# An antibody Fv against the basic sheet face of ribosomal protein bL17

A surface that mixes charged side chains with exposed hydrophobic ones poses an awkward problem: a binder must cover the apolar parts while compensating the charges it strips of water. The site on bL17, a protein of the bacterial large ribosomal subunit, was such a surface, made largely of β-strands and rich in arginine. All structures and binding outcomes described here were computed, and none was measured.

Target sequence: MIKNTGHRKLGKTGSHRRAMLNNMATSIILHEQVETTVAKAKEVRRVVDNLVTLAKNGQNLQVKDTLKDKVAYKKLFEVLASRYEKRPGGFTRIYRAGKRPGDNAEVAIIKLVD

Starting Fv: VH: QVQLQESGPGLVKPSETLSLTCTVSGGSVSDDRYDWGWIRQPPGKGLEWIGSIDASRITAYNPSLKSRVTISVDTSKNQFSLKMNSMTAADTAVYYCARERVDVIRRRGITIDYWPDYWGQGTLVTVSS VL: QSALTQPPSVSGAPGQRVAISCTGSSANIEAGALIHWYQQLPRTAPKLLIYGSNKRPSGVPDRFSGSQSGTSASLVITGLQPEDEADYFCQSYDSKRDVHVFGTGTKVTVL

Folding the sequences together gives this model.
Amino acid sequence: MIKNTGHRKLGKTGSHRRAMLNNMATSIILHEQVETTVAKAKEVRRVVDNLVTLAKNGQNLQVKDTLKDKVAYKKLFEVLASRYEKRPGGFTRIYRAGKRPGDNAEVAIIKLVD
Amino acid sequence: QVQLQESGPGLVKPSETLSLTCTVSGGSVSDDRYDWGWIRQPPGKGLEWIGSIDASRITAYNPSLKSRVTISVDTSKNQFSLKMNSMTAADTAVYYCARERVDVIRRRGITIDYWPDYWGQGTLVTVSS
Amino acid sequence: QSALTQPPSVSGAPGQRVAISCTGSSANIEAGALIHWYQQLPRTAPKLLIYGSNKRPSGVPDRFSGSQSGTSASLVITGLQPEDEADYFCQSYDSKRDVHVFGTGTKVTVL
């Protein structure tokens, strides 16, 4: 079997998208809401929900793989893990906000639940 | 036109669990434009929001009731439900189900505008021995 | 729990104008939040009367109007009619606390 190193690595588009989602998750943790497209909101919801779950379980190393910002990291463990201690999952909500001028992408607000 | 109808027992004994169901017609509980909520009104008194559930099954609850409330959805029956544990006489009220609508307002930043737009007829629940 | 404050009652003769205030505080109501209004006829469910501060749903007469400045709002009924005798509630959403907040309610009496 021919070794194909290009197919075993995530492409630059995939790495760029993961970095963008991680930055958006950081913003959600810091500011508790973000405006984005509906498609991106659904993707980043999974990232944020996983980060909160990891923090509730004390999984510090796995959180650091995703969340590089020190202030966001501290808030996640010291504030959000406690806030959601009794919530088993679903830590964000998505609110549809109409269409964006220019490309008509459907816009959403993604927001941490209380 | 969407219509909502509450069903469940009208009498509940103290310490027992209230279970109510809201049947939706003319619309779908899976419609992600709307949330589905429960609101109660003690006789002769004001309205108190109990909680809501969205199409992704994310719940929000009134903090004063959160420890004893569960809201759920059954998409196959086009219904959503309320369970409230540990009922007392203070929980005697008319219970309404409602559809909730959202809009995002962009004036000086972003504000969520969120309100019940259609209500069921209500069902009286009395908590008595 | 936070509440929106309304006068307990107002009254007017048929044909007159009545106004109902609804006042919150910034601690209870997020800045920029809009106030909605409900009419509750005797022994019936609430019905949406005004949404988004000043918009009427289809079927609501134009003698009902709403206005808002900050966290204070007003519902005005002109040309008061006997069928307007009801309880009126304001409502807003507190997005910081993720709660719906209802006003204390106002009974309108037609003399």

Numbering is sequential along each chain and follows no antibody scheme. Antibody residues are marked heavy or light, and all others belong to the target.

In the starting model, heavy Asp35 and heavy Asp54 paired with target Arg93, heavy Asp32 with Arg96, and heavy Arg106 with Glu35. Valines and isoleucines of CDR-H3 covered Tyr95, Ala97 and Ile109, while CDR-L3 met Lys111 and Asp114.

## Around target Arg93

With heavy Y114I introduced, the predicted verdict for binding was a large improvement over the start. The tyrosine, in CDR-H3, had hydrogen-bonded to target Arg93, whereas the isoleucine only grazed it. Losing a hydrogen bond does not explain a gain, though the smaller side chain may have let its neighbours settle better. This candidate became the running best.

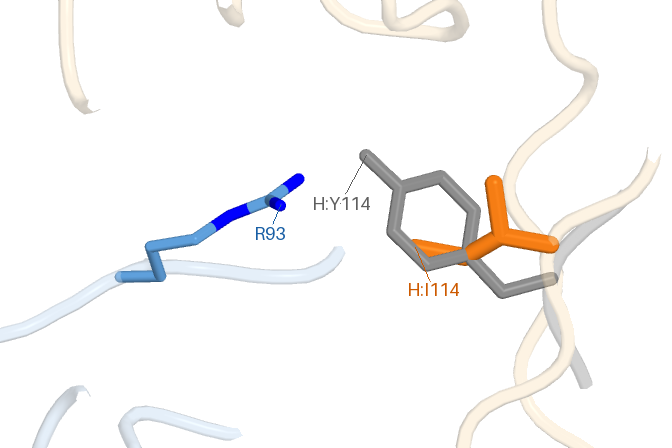
Heavy Y114I beside target Arg93, with the old side chain gray, the new one orange and the target residue blue. These views use one predicted model apiece and draw its polar contacts as dashes; only those that persist from model to model count as bonds in the text.

The interaction made by the heavy D54G + heavy I58G + light S95P variant was predicted to lose much strength against the running best. Heavy Asp54 had formed a salt bridge with Arg93, heavy Ile58 had rested on Gly90 and Arg93, and light Ser95 had hydrogen-bonded to Lys111. The variant could not be placed reliably on the target. Stripping two side chains from around Arg93 was a plausible cause, but the proline could also have contributed.

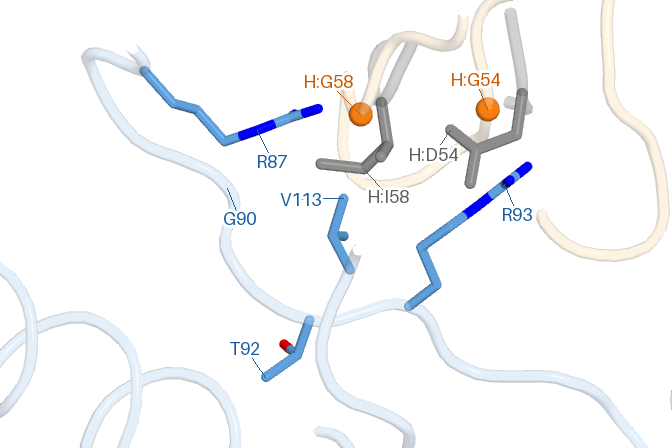
Heavy D54G + heavy I58G, with target Arg87, Gly90, Thr92, Arg93 and Val113.

The binder bearing heavy D35S + heavy I110P + light S95E was expected to stick less well than the running best. Heavy Ser35 gave up the salt bridge to Arg93, heavy Pro110 kept Ile109 but left Glu35, and light Glu95 exchanged hydrogen bonds to Lys111 for a salt bridge. Neighbouring contacts also shifted, with light Asp98 now pairing with Arg93. The new ion pairs apparently did not repay the losses.

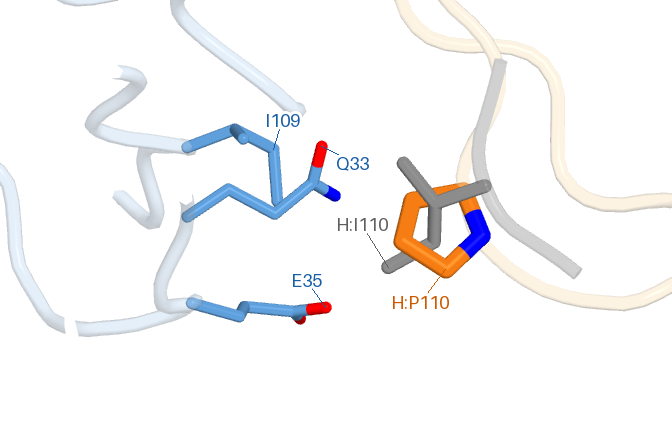
Heavy I110P, with target Gln33, Glu35 and Ile109.

## The target's C-terminal end and Arg87 loop

The light R97P variant was predicted to associate about as readily as the running best. Arginine and proline alike only brushed target Asp114. Light Ser95 lost its backbone hydrogen bond to Lys111, and light Asp98 came near the like charge of Asp114, at no evident net cost. The mutation was not kept.

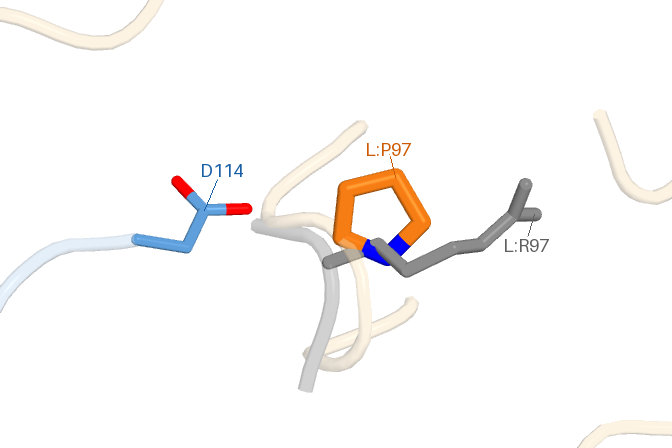
Light R97P beside target Asp114.

Against the target, heavy A60L made for a better predicted binder. The alanine in CDR-H2 had made no lasting contact, while the leucine just reached Arg87, Arg93 and Val113. Light Asp98 also gained a salt bridge to Lys111. Leucine may have filled spare room beside the valine and the aliphatic stems of the arginines. It joined heavy Y114I in the running best.

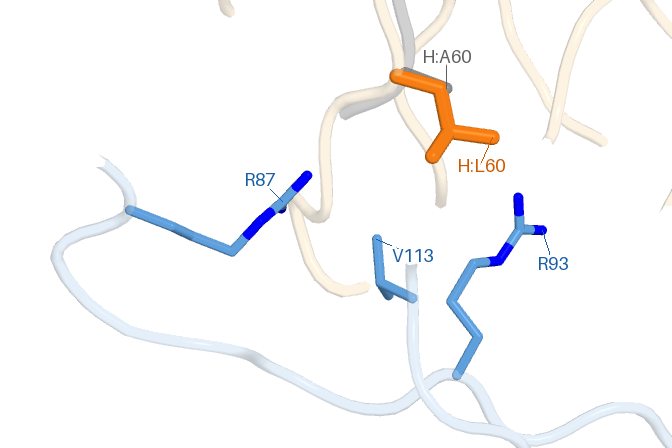
Heavy A60L, with target Arg87, Arg93 and Val113.

Modelled binding by the heavy T59W variant resembled that of the running best. The backbone hydrogen bond to Arg87 survived, and the indole now lay against that arginine. The extra surface brought no clear benefit, suggesting that this position worked mainly through its backbone, and threonine stayed.

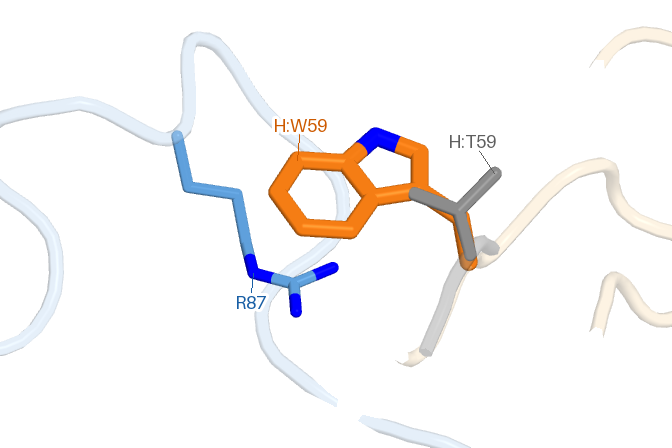
Heavy T59W beside target Arg87.

## The sheet face and its margins

With heavy S56G + heavy V104A + heavy R106Y introduced, the computed verdict was severe impairment. Heavy Gly56 lost the serine's faint contact with Arg45. Heavy Ala104 kept Ala97 and gained a main-chain hydrogen bond with Arg96, but no longer reached Tyr95 or Ile109. Heavy Tyr106 traded the Glu35 salt bridge for glancing contacts with Ala97 and Val107. Lost packing and lost charge pairing were both plausible causes and could not be separated.

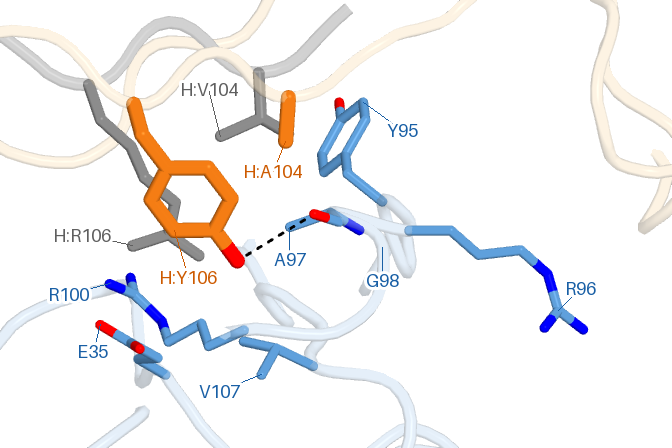
Heavy V104A + heavy R106Y, with target residues including Glu35, Tyr95, Arg96, Ala97 and Val107.

The interaction made by the heavy S56N + heavy L60F + light R97S variant lost predicted strength against the running best. Heavy Asn56 and light Ser97 remained marginal neighbours of Arg45 and Asp114, respectively. Heavy Phe60 pressed on Arg93 and Val113, while light Asp98 lost its salt bridge to Lys111. Of the three mutations, the phenylalanine changed its contacts most, but this candidate alone could not assign blame.

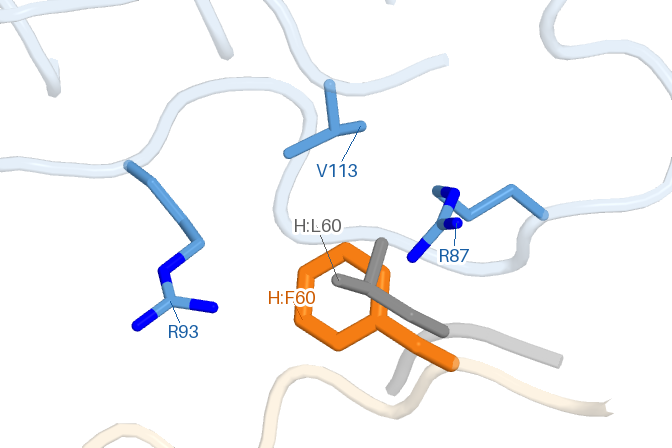
Heavy L60F, with target Arg87, Arg93 and Val113.

The binder bearing light A31P was expected to stick about as well as the running best. Neither residue at this CDR-L1 position engaged the target consistently, which fitted the neutral result, although heavy Val104 slipped off Tyr95. The alanine was retained.

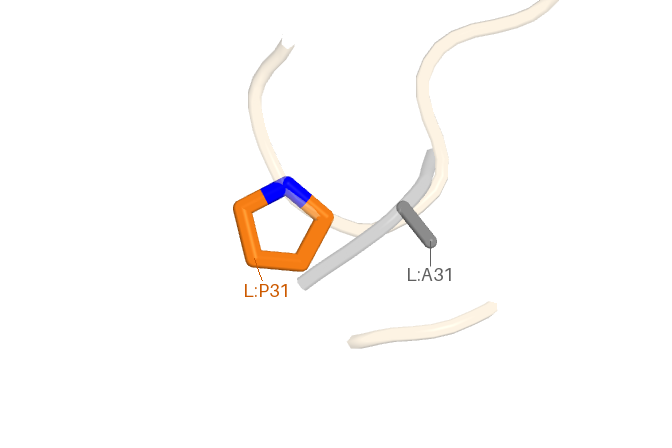
Light A31P, with no target residue close enough to draw.

The variant with heavy L60F alone was predicted to associate less readily than the running best. The ring again sat against Arg93 and Val113, where leucine had made only slight contact, and heavy Asp32 lost its packing against Arg96. Since leucine outperformed both alanine and phenylalanine, the site seemed to suit a medium aliphatic side chain better than a rigid ring.

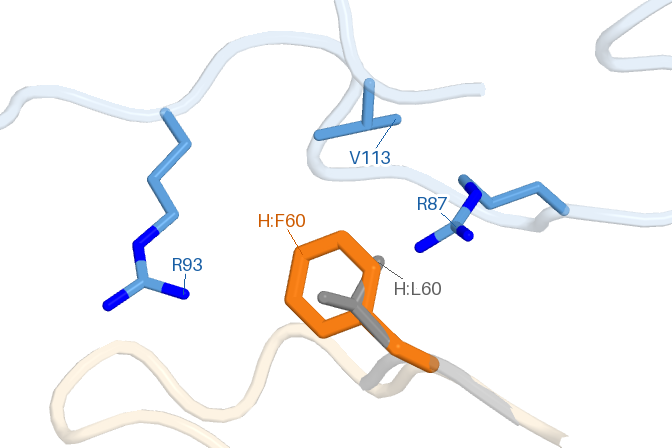
The single mutation heavy L60F, with target Arg87, Arg93 and Val113.

Against the target, heavy I112L + light S95Y + light D98E made for a far worse binder in the predictions. Heavy Ile112 had covered target Tyr95, and the backbone of light Ser95 had bonded to Lys111. Light Asp98 had paired with Lys111 and hydrogen-bonded to the backbone of Asp114. No dependable bound arrangement emerged, so contacts could not show whether the bulky tyrosine or the two conservative changes were responsible.

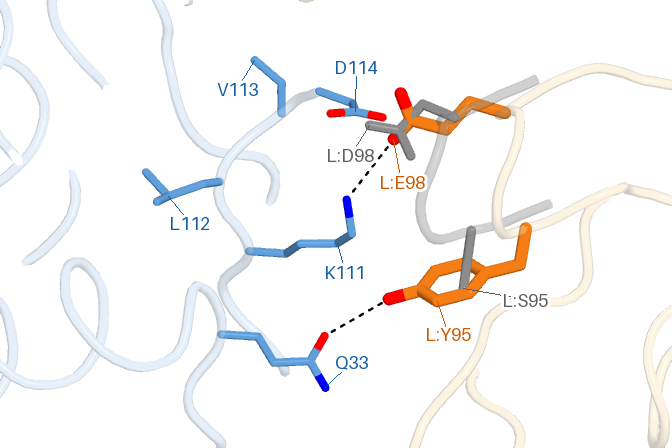
Light S95Y + light D98E, with target Gln33, Lys111, Leu112, Val113 and Asp114.

## Target Arg45 and the hydrophobic patch

Predicted binding by the heavy S56D + heavy V102I + light Y93F variant surpassed that of the running best. Where serine had hardly reached Arg45, on a target helix, heavy Asp56 lay against it and formed a salt bridge. Heavy Ile102 covered Tyr95 as valine had, and light position 93 made no stable contact before or after. Heavy Ile112 picked up Ile109 as heavy Val104 left Tyr95. The new ion pair was the likeliest explanation, though it was never tested alone. All three mutations were carried forward.

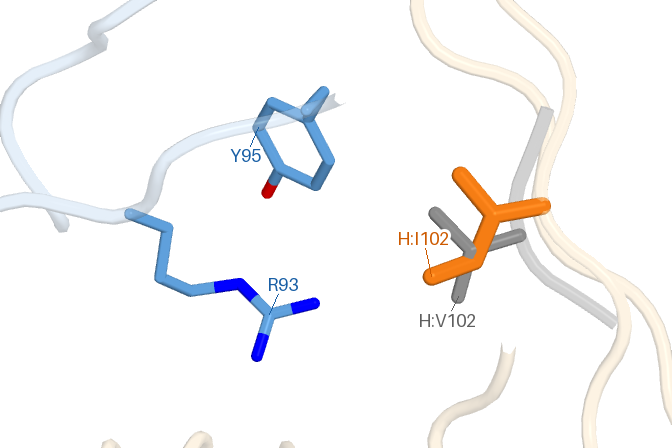
Heavy V102I, with target Arg93 and Tyr95.

With heavy V104Y introduced, the predicted verdict was impairment. The tyrosine preserved valine's contacts with Ala97 and Ile109 and added a hydrogen bond to the Ala97 backbone. Elsewhere, heavy Ile110 gained a backbone hydrogen bond to Gln33, and light Asp98 stopped packing against Asp114. These contacts did not readily explain the decline; the ring may have been costly to accommodate.

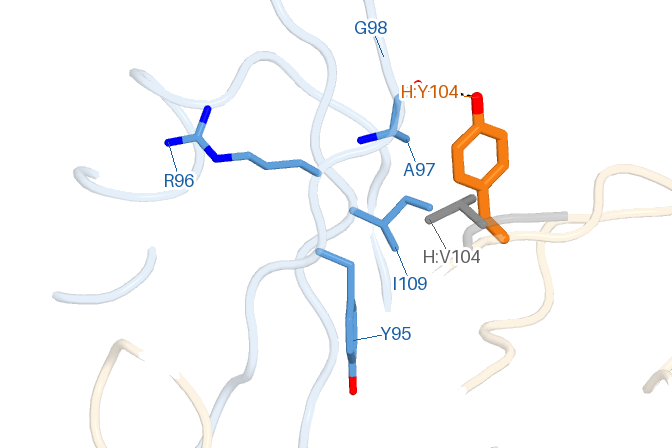
Heavy V104Y, with target Tyr95, Arg96, Ala97, Gly98 and Ile109.

The interaction made by the heavy I110P variant roughly kept the computed strength of the running best, and the mutation was not adopted. Proline held Ile109 and released Glu35, while heavy Ile58 gained a backbone hydrogen bond to Arg93. This tolerance suggested that heavy D35S or light S95E lay behind the earlier setback involving this proline, although the background had since changed.

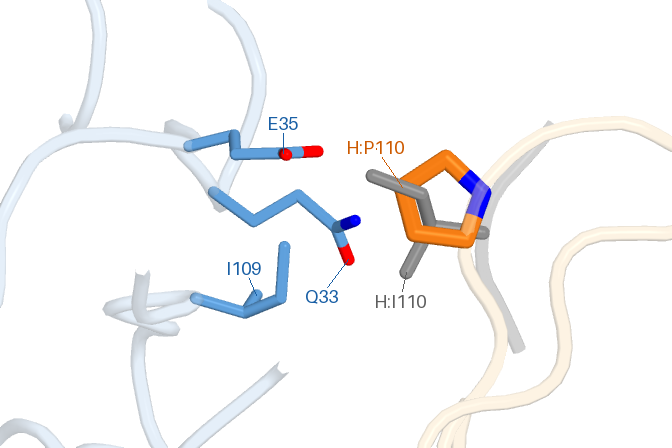
The single mutation heavy I110P, with target Gln33, Glu35 and Ile109.

## From target Arg93 to Lys111

The heavy D54Y + heavy V104L + light S95Y variant was predicted to associate far less readily than the running best. Heavy Tyr54 still lay on Arg93 and bonded to the Ile94 backbone, but the salt bridge was gone. Heavy Leu104 kept valine's partners, and light Tyr95 retained its backbone bond to Lys111 while spreading over target Gln33, Tyr95 and Lys111. Heavy Leu60 came away from Arg93, and heavy Ile112 from Ile109. Added aromatic surface seemingly could not offset the lost charge and disturbed packing.

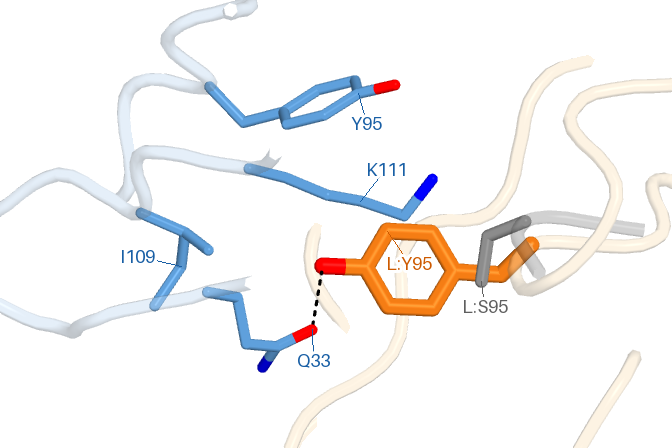
Light S95Y, with target Gln33, Tyr95, Ile109 and Lys111.

Against the target, heavy I58T + heavy I114L + light D98F made for a much poorer modelled binder. Heavy Thr58 kept Arg93 but lost Gly90, heavy Leu114 skimmed Tyr95 but no longer Arg93, and heavy Leu60 lost its packing on Arg93. Light Phe98 touched Tyr95 and the whole stretch from Lys111 to Asp114, at the price of the aspartate's salt bridge and hydrogen bond. Both the lost polar bonds and looser packing around Arg93 may have mattered.

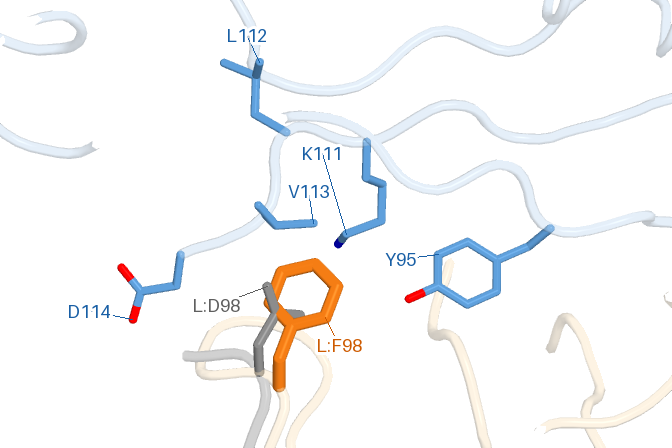
Light D98F, with target Tyr95, Lys111, Leu112, Val113 and Asp114.

## The whole interface

The best design overall carried heavy S56D + heavy A60L + heavy V102I + heavy Y114I + light Y93F. It was predicted to bind far better than the start, with a confidently modelled interface.

Final Fv: VH: QVQLQESGPGLVKPSETLSLTCTVSGGSVSDDRYDWGWIRQPPGKGLEWIGSIDADRITLYNPSLKSRVTISVDTSKNQFSLKMNSMTAADTAVYYCARERIDVIRRRGITIDIWPDYWGQGTLVTVSS VL: QSALTQPPSVSGAPGQRVAISCTGSSANIEAGALIHWYQQLPRTAPKLLIYGSNKRPSGVPDRFSGSQSGTSASLVITGLQPEDEADYFCQSFDSKRDVHVFGTGTKVTVL

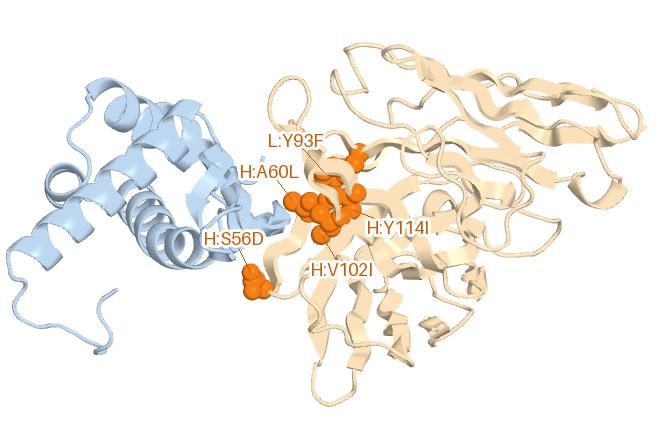
The final complex, with the target pale blue, the binder pale orange and the side chains that differ from the start as orange spheres.

The predictions favored carboxylates facing the target's basic residues: heavy Asp35 and heavy Asp54 at Arg93, heavy Asp32 at Arg96, heavy Asp56 at Arg45 and light Asp98 at Lys111, with heavy Arg106 answering Glu35. Between these charges they favored aliphatic side chains, with heavy positions 102, 104, 110 and 112 over the patch of Tyr95, Ala97 and Ile109, and heavy Ile58 and heavy Leu60 beside Arg93. Heavy Thr59 and light Ser95 supplied backbone hydrogen bonds.

Single mutations argued against the aromatic residues tried at heavy positions 60, 104 and 114. Candidates that replaced a salt-bridging residue also fared worse in the predictions, though each carried other mutations. The computed preference was thus to preserve the ion pairs and to avoid adding bulk merely to touch more of the target.